Editing a minibinder against bacterial ribosomal protein bS20

The binder covers a helical surface of the small ribosomal subunit protein bS20, where a patch of leucine and isoleucine lies among positively charged lysines and arginines, with threonines and a valine at one end. All structures and outcomes described here come from computation, not from measurement.

The target sequence: MPNKKSAKKRVKQNKRNELRNRAAKSAMKTAIKKTLTLLTVGEKEAAVEKCRETQALIARTWKRGIIHKNKARRLQSRLMKKVARAQG

The starting binder, 66 residues long: PSERERRAMIRRRLQKARAKIAILEHFIEEPGDDPGSPASRAAVVRNRKKLARVRRIAAGYERLLQ

Here is the predicted structure of the unmutated complex.
């Protein structure tokens, strides 16, 4: 049975990690939402530029170890498809 | 408010509803960290109910503008 002090420290560290990861995922989701909103209002050039920024953010989030490579690829692909369909 | 102003307000609300539909559709199929858990399954159900509600709201605005 772990001593009380060690278990308390591990719980606090896990909470910090969860908050950090949640904040990074939230920033990534917000960028995706902004791109989709620009597409919906017909701002196609702005949506393409925001998509570029968002793709870089997804890649950085993956490289920081916050999301798995397969998730990053999927999020990038889904967003790219929506932007491409709006242009065509 | 004038008829022109009322219709402009309805168009803005419809635009917001359509953006929300696009966002919900994009994220509903995203697997969670633990997709089989009761919490993850409950979140999918909540998001699908929200999507259905927003679609009904958008359809209502569309009828008002017809």
């Amino acid at each position: 049975m772990p001593n009380k002090k060690s278990a308390k420290k591990r719980v606090k560290q896990n909470k910090r990690n969860e908050l950090r990861n949640r904040a990074a995922k939230s920033a990534m989701k917000t960028a995706i939402k902004k791109t989709l909103t620009l597409l919906t209002v017909g701002e196609k050039e702005a949506a393409v530029e925001k998509c570029r920024e968002t793709q870089a953010l997804i890649a950085r989030t993956w490289k920081r170890g916050i999301i798995h490579k397969n998730k990053a690829r999927r999020l990038q692909s889904r967003l790219m498809k929506k932007v491409a369909r709006a242009q065509g | 408010p004038s008829e022109r102003e009322r219709r402009a307000m309805i168009r803005r609300r419809l635009q917001k509803a359509r953006a929300k539909i696009a966002i919900l559709e994009h994220f509903i199929e995203e697997p969670g960290d633990d997709p089989g858990s009761p919490a993850s399954r409950a979140a999918v159900v909540r998001n699908r109910k929200k999507l259905a509600r927003v679609r009904r709201i958008a359809a209502g605005y569309e009828r008002l503008l017809q």

Along the binder's first helix, Gln15 and Ala19 meet the target's Val41 and Thr40, while Ile23, His26 and Phe27 cover the area around its Ile32 and Leu36. The binder's Glu29 ends that helix, and the following loop brings Glu30, Pro31 and Asp33 up to basic target residues. Each round edits the working design, meaning the best so far, and edits are kept only if they improve on it.

Q: Round 1 makes E29Q and E30S. The backbone of Glu29 hydrogen-bonds to target Arg78, while Glu30 forms salt bridges with target Arg74 and Arg78 and rests against Leu75. What happens without these acids?

A: The variant scores below the working design and has no reliable pose. Losing negative charge beside the arginines may contribute, but the edits cannot be judged separately.

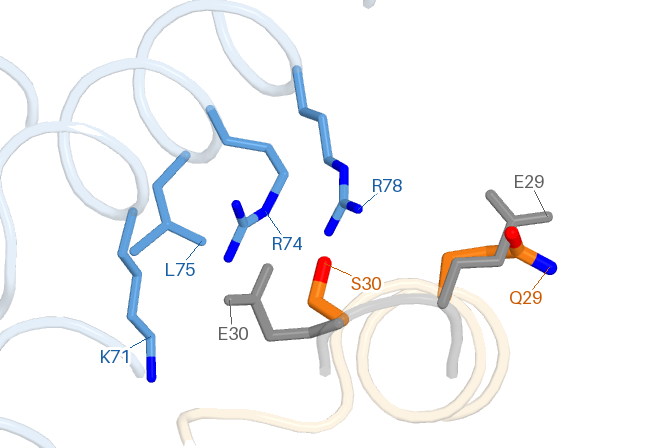
E29Q and E30S are overlaid on the earlier pose near target Arg74 and Arg78, with old side chains gray, new ones orange and target residues blue. In every panel, a dashed line is a polar contact in that particular model; only those that persist from model to model count as bonds in the text.

Q: Round 2 pairs F27L with E30K. Phe27 lies against target Lys29, Ile32 and Lys33, and Glu30 bridges the arginines. How do a smaller hydrophobe and a reversed charge fare?

A: Together they score below the working design. The binder's placement is uncertain, so repulsion between the new lysine and the arginines is only a plausible cause.

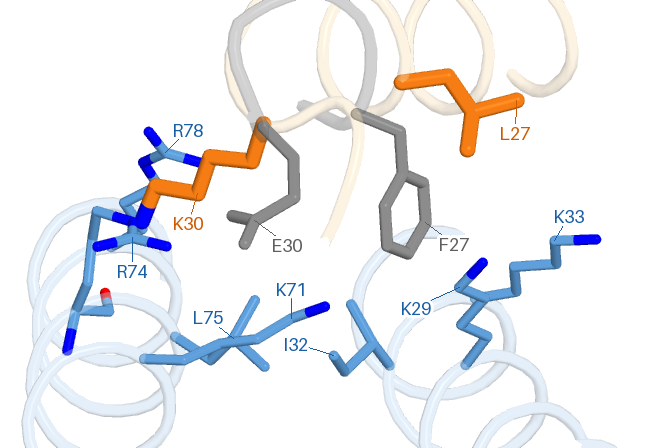
F27L and E30K are overlaid on the earlier pose near target Ile32, Lys33, Arg74 and Arg78.

Q: Round 3 tries Q15L, where the binder's glutamine leans on target Val41. What does leucine do here?

A: It scores above the working design, and Q15L is carried forward. Leu15 only grazes target Thr40, so its contacts do not explain the gain, though leucine's liking for helices might. In the updated model, binder Ala19 also meets target Thr37, His26 hydrogen-bonds to target Lys82, and Glu29 forms a salt bridge with target Arg78.

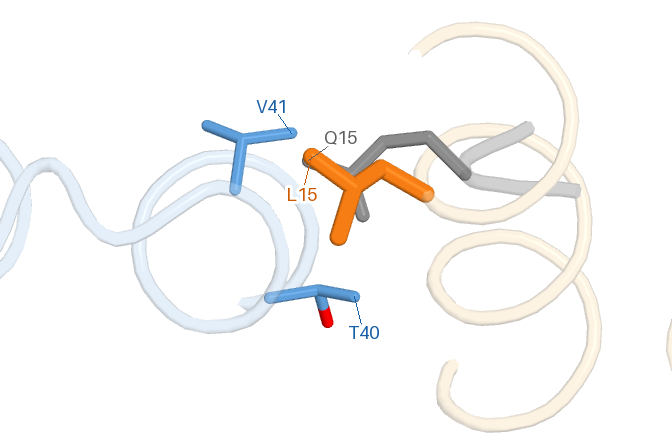
Q15L is shown beside target Thr40 and Val41.

Q: Round 4 combines F27Y and E29K, adding a hydroxyl to the ring on target Lys29, Ile32 and Lys33 and reversing the charge paired with Arg78. What follows?

A: This variant scores far below the working design, with no dependable pose. A lysine facing Arg78 could be repelled, although the tyrosine may share the blame.

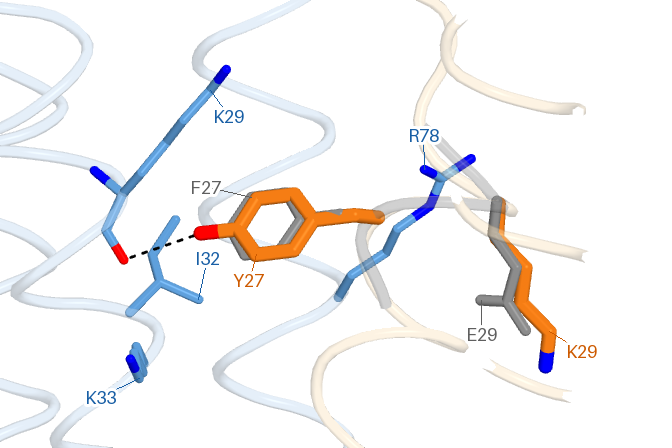
F27Y and E29K appear with target Lys29, Ile32, Lys33 and Arg78.

Q: Round 5 makes A19L, enlarging a helix residue that sits against target Thr37 and Thr40. How is the bulk received?

A: The result scores below the working design. Leu19 keeps both threonines and reaches target Leu36, and binder Glu25 gains a salt bridge to target Lys82. However, binder Ile23 leaves Leu36, His26 trades its bond to Lys82 for one to the backbone of target Leu75, and Asp33 loses target Lys71. The larger side chain seems to shift the whole fit.

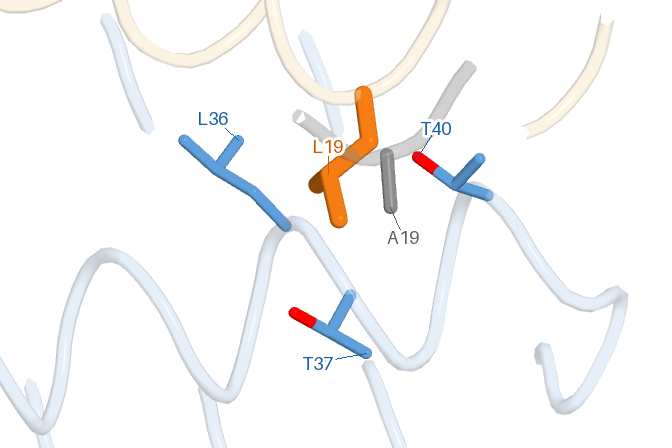
A19L is shown with target Leu36, Thr37 and Thr40.

Q: Round 6 uses E30D to shorten the loop acid that touches target Arg74, Arg78 and Leu75. Does its length matter?

A: The variant scores about level with the working design, which keeps Glu30. Asp30 holds both salt bridges but loses Leu75, suggesting that this contact adds little.

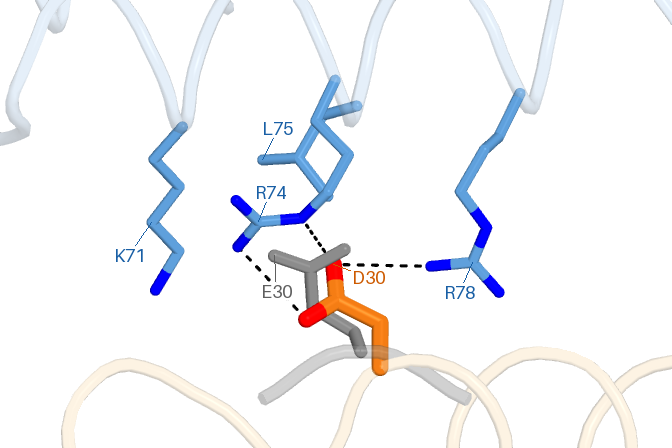
E30D appears beside target Arg74, Leu75 and Arg78.

Q: Round 7 brings F27W and E29D, enlarging the ring on target Lys29, Ile32 and Lys33 and shortening the acid paired with Arg78. What is the effect?

A: The pair scores below the working design, and no trustworthy pose emerges. Both edits preserve chemical class, so size or reach may matter at one or both sites.

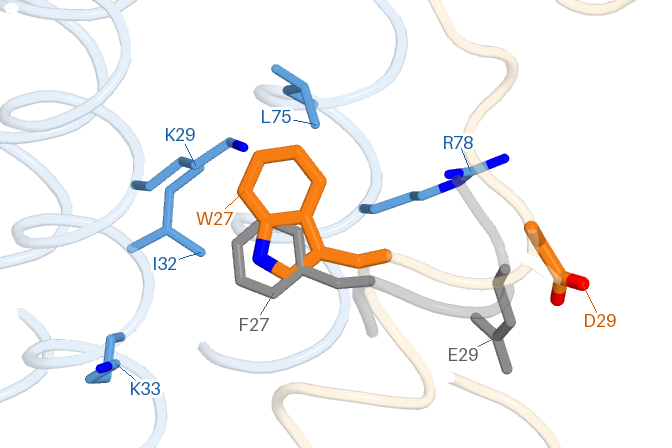
F27W and E29D are drawn with target Lys29, Ile32, Lys33 and Arg78.

Q: Round 8 joins A19L, by target Thr37 and Thr40, with F27K, which replaces the ring on Lys29, Ile32 and Lys33. How does this compare?

A: It scores below the working design. Leu19 stays on the threonines, but Lys27 finds no lasting partner, perhaps because it faces other lysines. Despite some new contacts elsewhere, binder Ile23 again leaves target Leu36 and His26 loses its bond to Lys82, as with A19L alone.

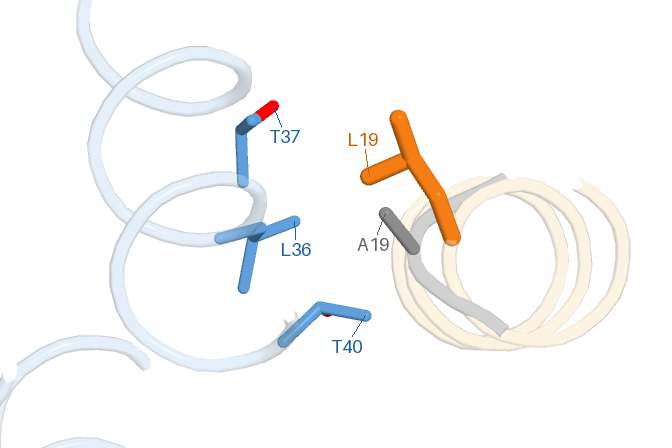
A19L is drawn near target Leu36, Thr37 and Thr40.

Q: Round 9 makes H26Q. His26 rests on target Ile32 and Leu36 and hydrogen-bonds to Lys82. What does an amide do in place of the ring?

A: Glutamine scores far below the working design and leaves the pose unresolved. Since it can also form hydrogen bonds, the ring's shape and packing are probably what is missed.

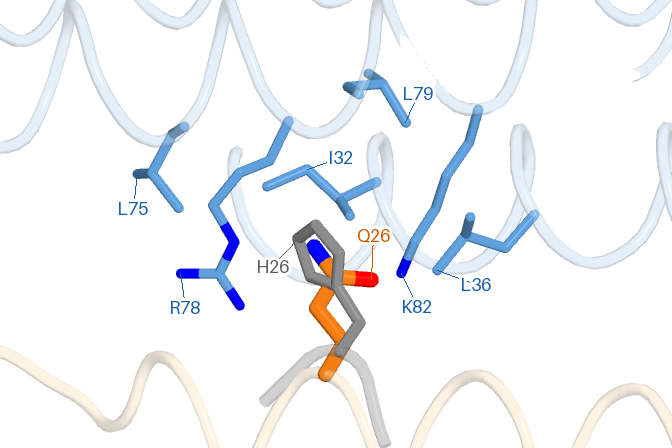
H26Q is overlaid on the earlier pose among target Ile32, Leu36, Leu79 and Lys82.

Q: Round 10 introduces A19P at the alanine facing target Thr37 and Thr40. How does proline fare?

A: This design scores below the working one. Pro19 touches the same threonines, so contacts offer no explanation. Proline lacks a backbone amide hydrogen and may strain the helix.

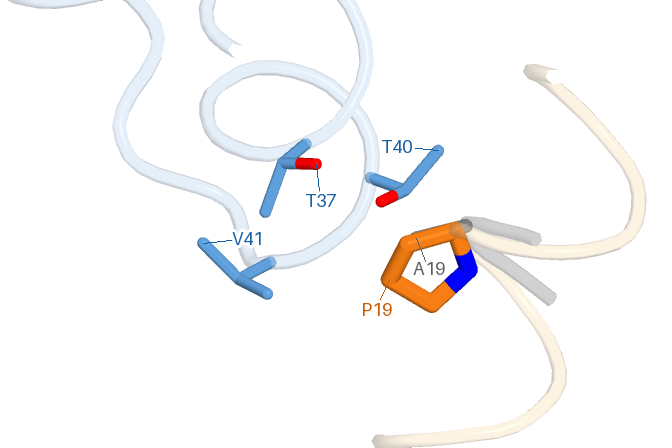
A19P appears with target Thr37, Thr40 and Val41.

Q: Round 11 installs rings with A19H and E30Y, replacing the alanine on the target's threonines and the acid between its arginines. What results?

A: The variant scores far below the working design and cannot be placed with confidence. Crowding at position 19 and lost salt bridges at position 30 are both possible causes.

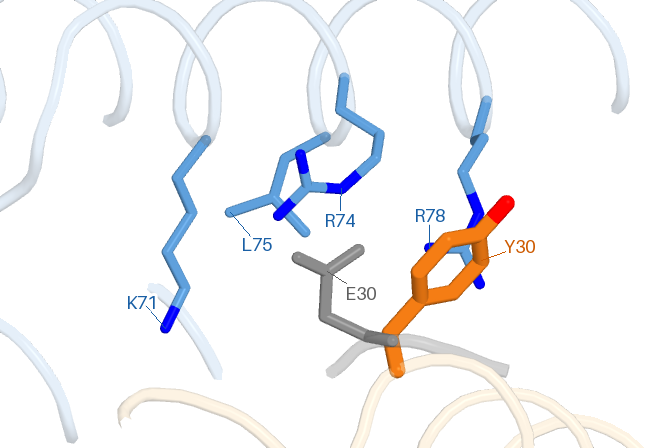
E30Y is overlaid on the earlier pose near target Arg74, Leu75 and Arg78.

Q: Round 12 makes E29Y and E30D. Both glutamates pair with target Arg78, and Glu30 also touches Arg74 and Leu75. Where does this land?

A: It scores below the working design. Tyr29 holds Arg78 through a backbone hydrogen bond, while Asp30 pairs with Arg74 and touches target Lys71. Binder His26 gains target Leu75 and Leu79 but loses its bond to Lys82. E30D alone changes little, which points to the tyrosine or the combination, perhaps because neither position now forms a salt bridge to Arg78.

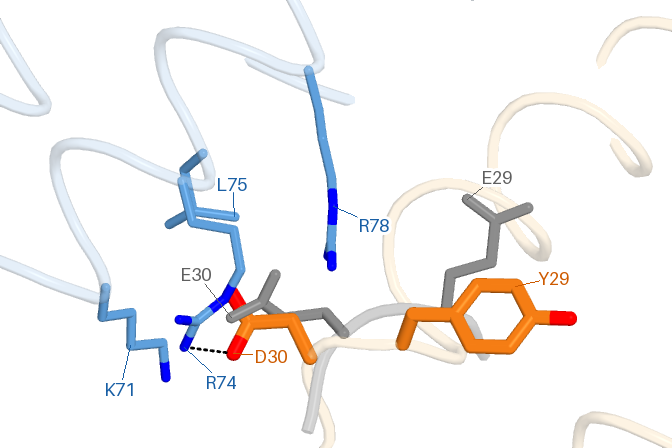
E29Y and E30D are shown with target Lys71, Arg74 and Arg78.

Q: Round 13 couples A19Q, beside target Thr37 and Thr40, with E30V, which removes the acid bridging Arg74 and Arg78. What is the outcome?

A: These edits score below the working design. Without a credible pose, the effect of the larger residue at 19 cannot be told from that of the valine.

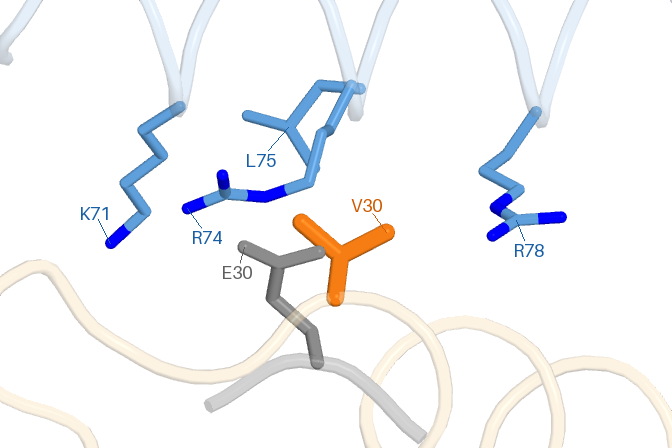
E30V is drawn beside target Arg74, Leu75 and Arg78.

Q: Round 14 makes L15R and P31V. Leu15 just brushes target Thr40, and Pro31 in the loop skims Lys71 and Arg74. How do such lightly engaged positions respond?

A: The variant scores far below the working design, and its pose is uncertain. The old contacts hardly explain this. Added positive charge near a basic target, or a loop loosened by losing proline, might.

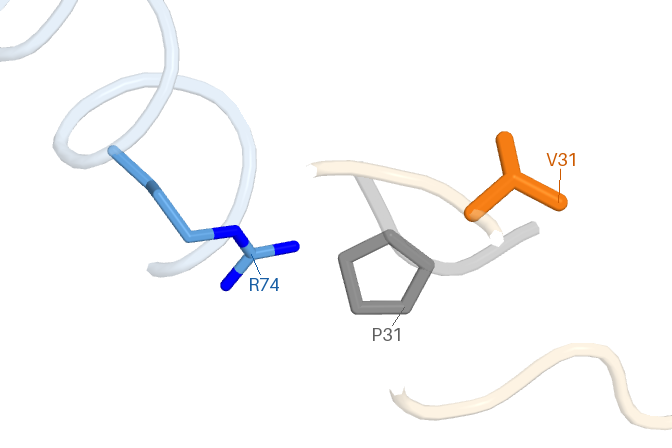
P31V is overlaid on the earlier pose beside target Arg74.

Q: Round 15 uses L15F and E29F to replace the leucine near target Thr40 and the acid paired with Arg78. What do phenylalanines bring?

A: They score far below the working design, with no settled placement. Phe29 cannot form a salt bridge, and bulk at position 15 may add to the cost.

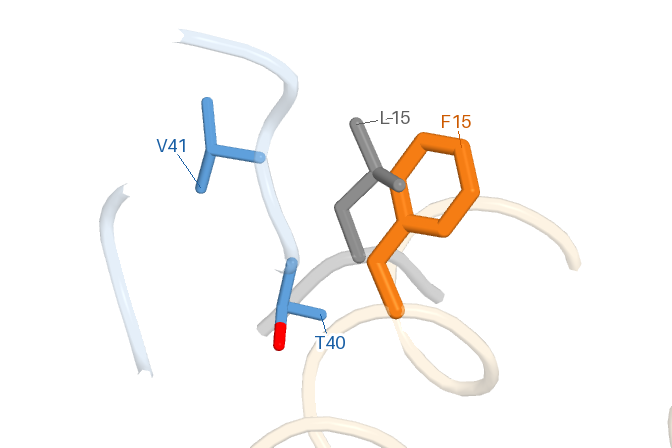
L15F appears next to target Thr40 and Val41.

Q: Round 16 edits the same sites, by target Thr40 and Arg78, with L15Y and E29D. What happens with a ring and a shorter acid?

A: The combination scores below the working design. Tyr15 only skims Thr40 and Val41, and Asp29 scarcely reaches Arg78. Binder His26 and Asp33 also lose their bonds to target Lys82 and Lys71. Aspartate may be too short here, though neither edit is tested alone.

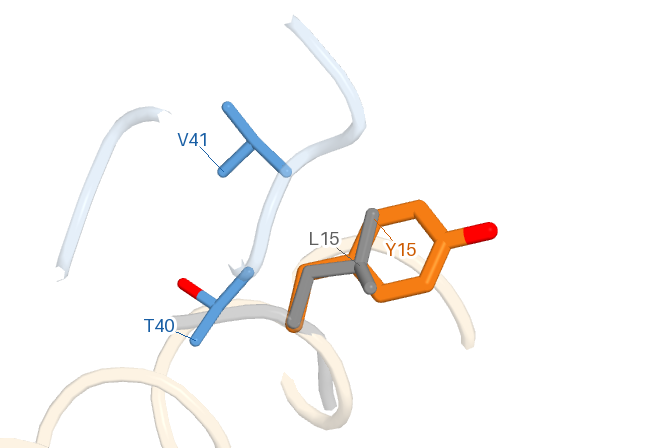
L15Y is shown with target Thr40 and Val41.

Q: Round 17 makes H26D and E30D, changing the ring that touches target Ile32, Leu36 and Lys82 and the acid between the arginines. How do aspartates suit this surface?

A: This variant scores far below the working design and lacks a reliable pose. Because E30D alone is about neutral, suspicion falls on H26D.

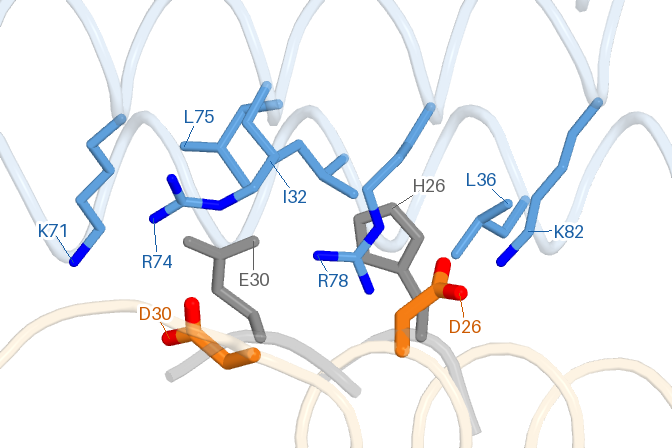
H26D and E30D are overlaid on the earlier pose near target Ile32, Leu36, Arg74 and Arg78.

Q: Round 18 applies H26D by itself, at the same site on target Ile32, Leu36 and Lys82. What happens with Glu30 retained?

A: Again the design scores far below the working one, with no clear pose, so H26D is enough to cause the drop. A small charged group probably suits the hydrophobic patch poorly, even with Lys82 nearby.

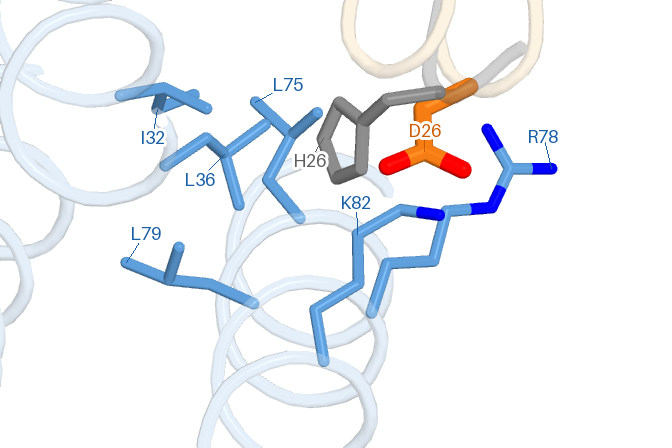
H26D is drawn among target Ile32, Leu36, Leu75, Leu79 and Lys82.

Q: Round 19 combines H26W and E30V, enlarging the ring on target Ile32, Leu36 and Lys82 and replacing the acid on Arg74, Leu75 and Arg78. How does it fare?

A: It scores far above the working design, and both edits are kept. Trp26 lies against target Ile32, Leu36, Leu75, Arg78, Leu79 and Lys82. Val30 rests on Arg78, and binder Phe27 gives up Ile32. The broad indole ring probably fills the hydrophobic patch well enough to outweigh the lost salt bridges, although no variant isolates either edit.

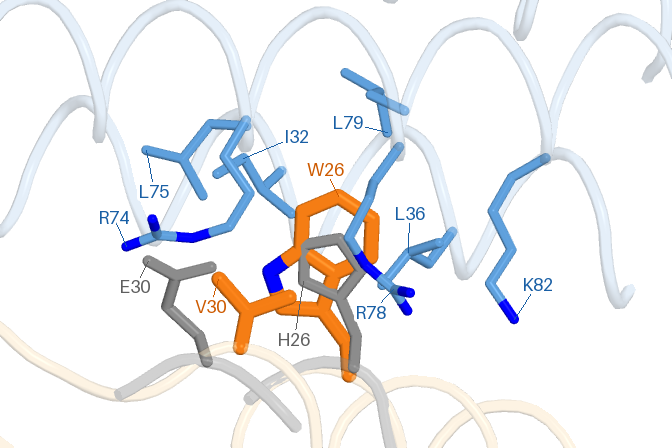
H26W and E30V appear with target Ile32, Leu36, Leu75, Arg78, Leu79 and Lys82.

The best design overall carries Q15L, H26W and E30V. It scores far above the start, and its interface is predicted with confidence.

Its sequence: PSERERRAMIRRRLLKARAKIAILEWFIEVPGDDPGSPASRAAVVRNRKKLARVRRIAAGYERLLQ

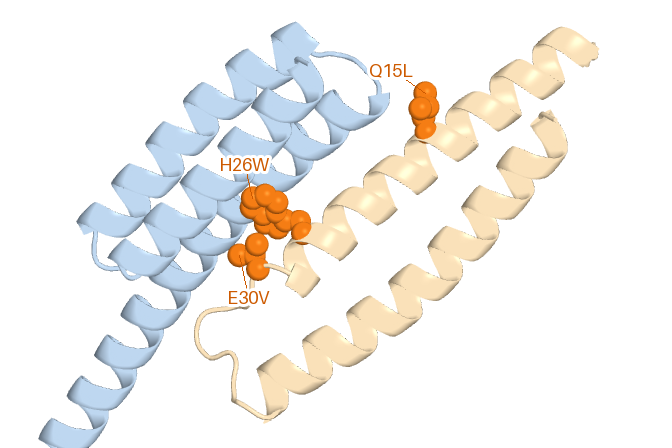
The final complex shows the target in pale blue and the binder in pale orange, with the Q15L, H26W and E30V side chains as orange spheres.

Against this target, the predictions favor a large aromatic residue at binder position 26, spanning the patch from target Ile32 and Leu36 to Leu75 and Leu79. Hydrophobic neighbours support it, with Ile23 on target Lys33 and Leu36, and Phe27 on target Lys29 and Lys33. They also favor a small alanine at 19, against the threonines, and leucine at 15 despite its minimal contact.

Around that core, the modelled interface uses acids, with Glu29 reaching target Arg78 and Asp33 pairing with target Lys25 and Lys71. Position 30 accepts either acid alongside His26, and valine alongside Trp26. The predictions argue against glutamine or aspartate at 26 and against bulk or proline at 19. Less certainly, because those edits come only in pairs, they also discourage replacing Phe27, Glu29 or Pro31, or adding positive charge opposite this basic surface.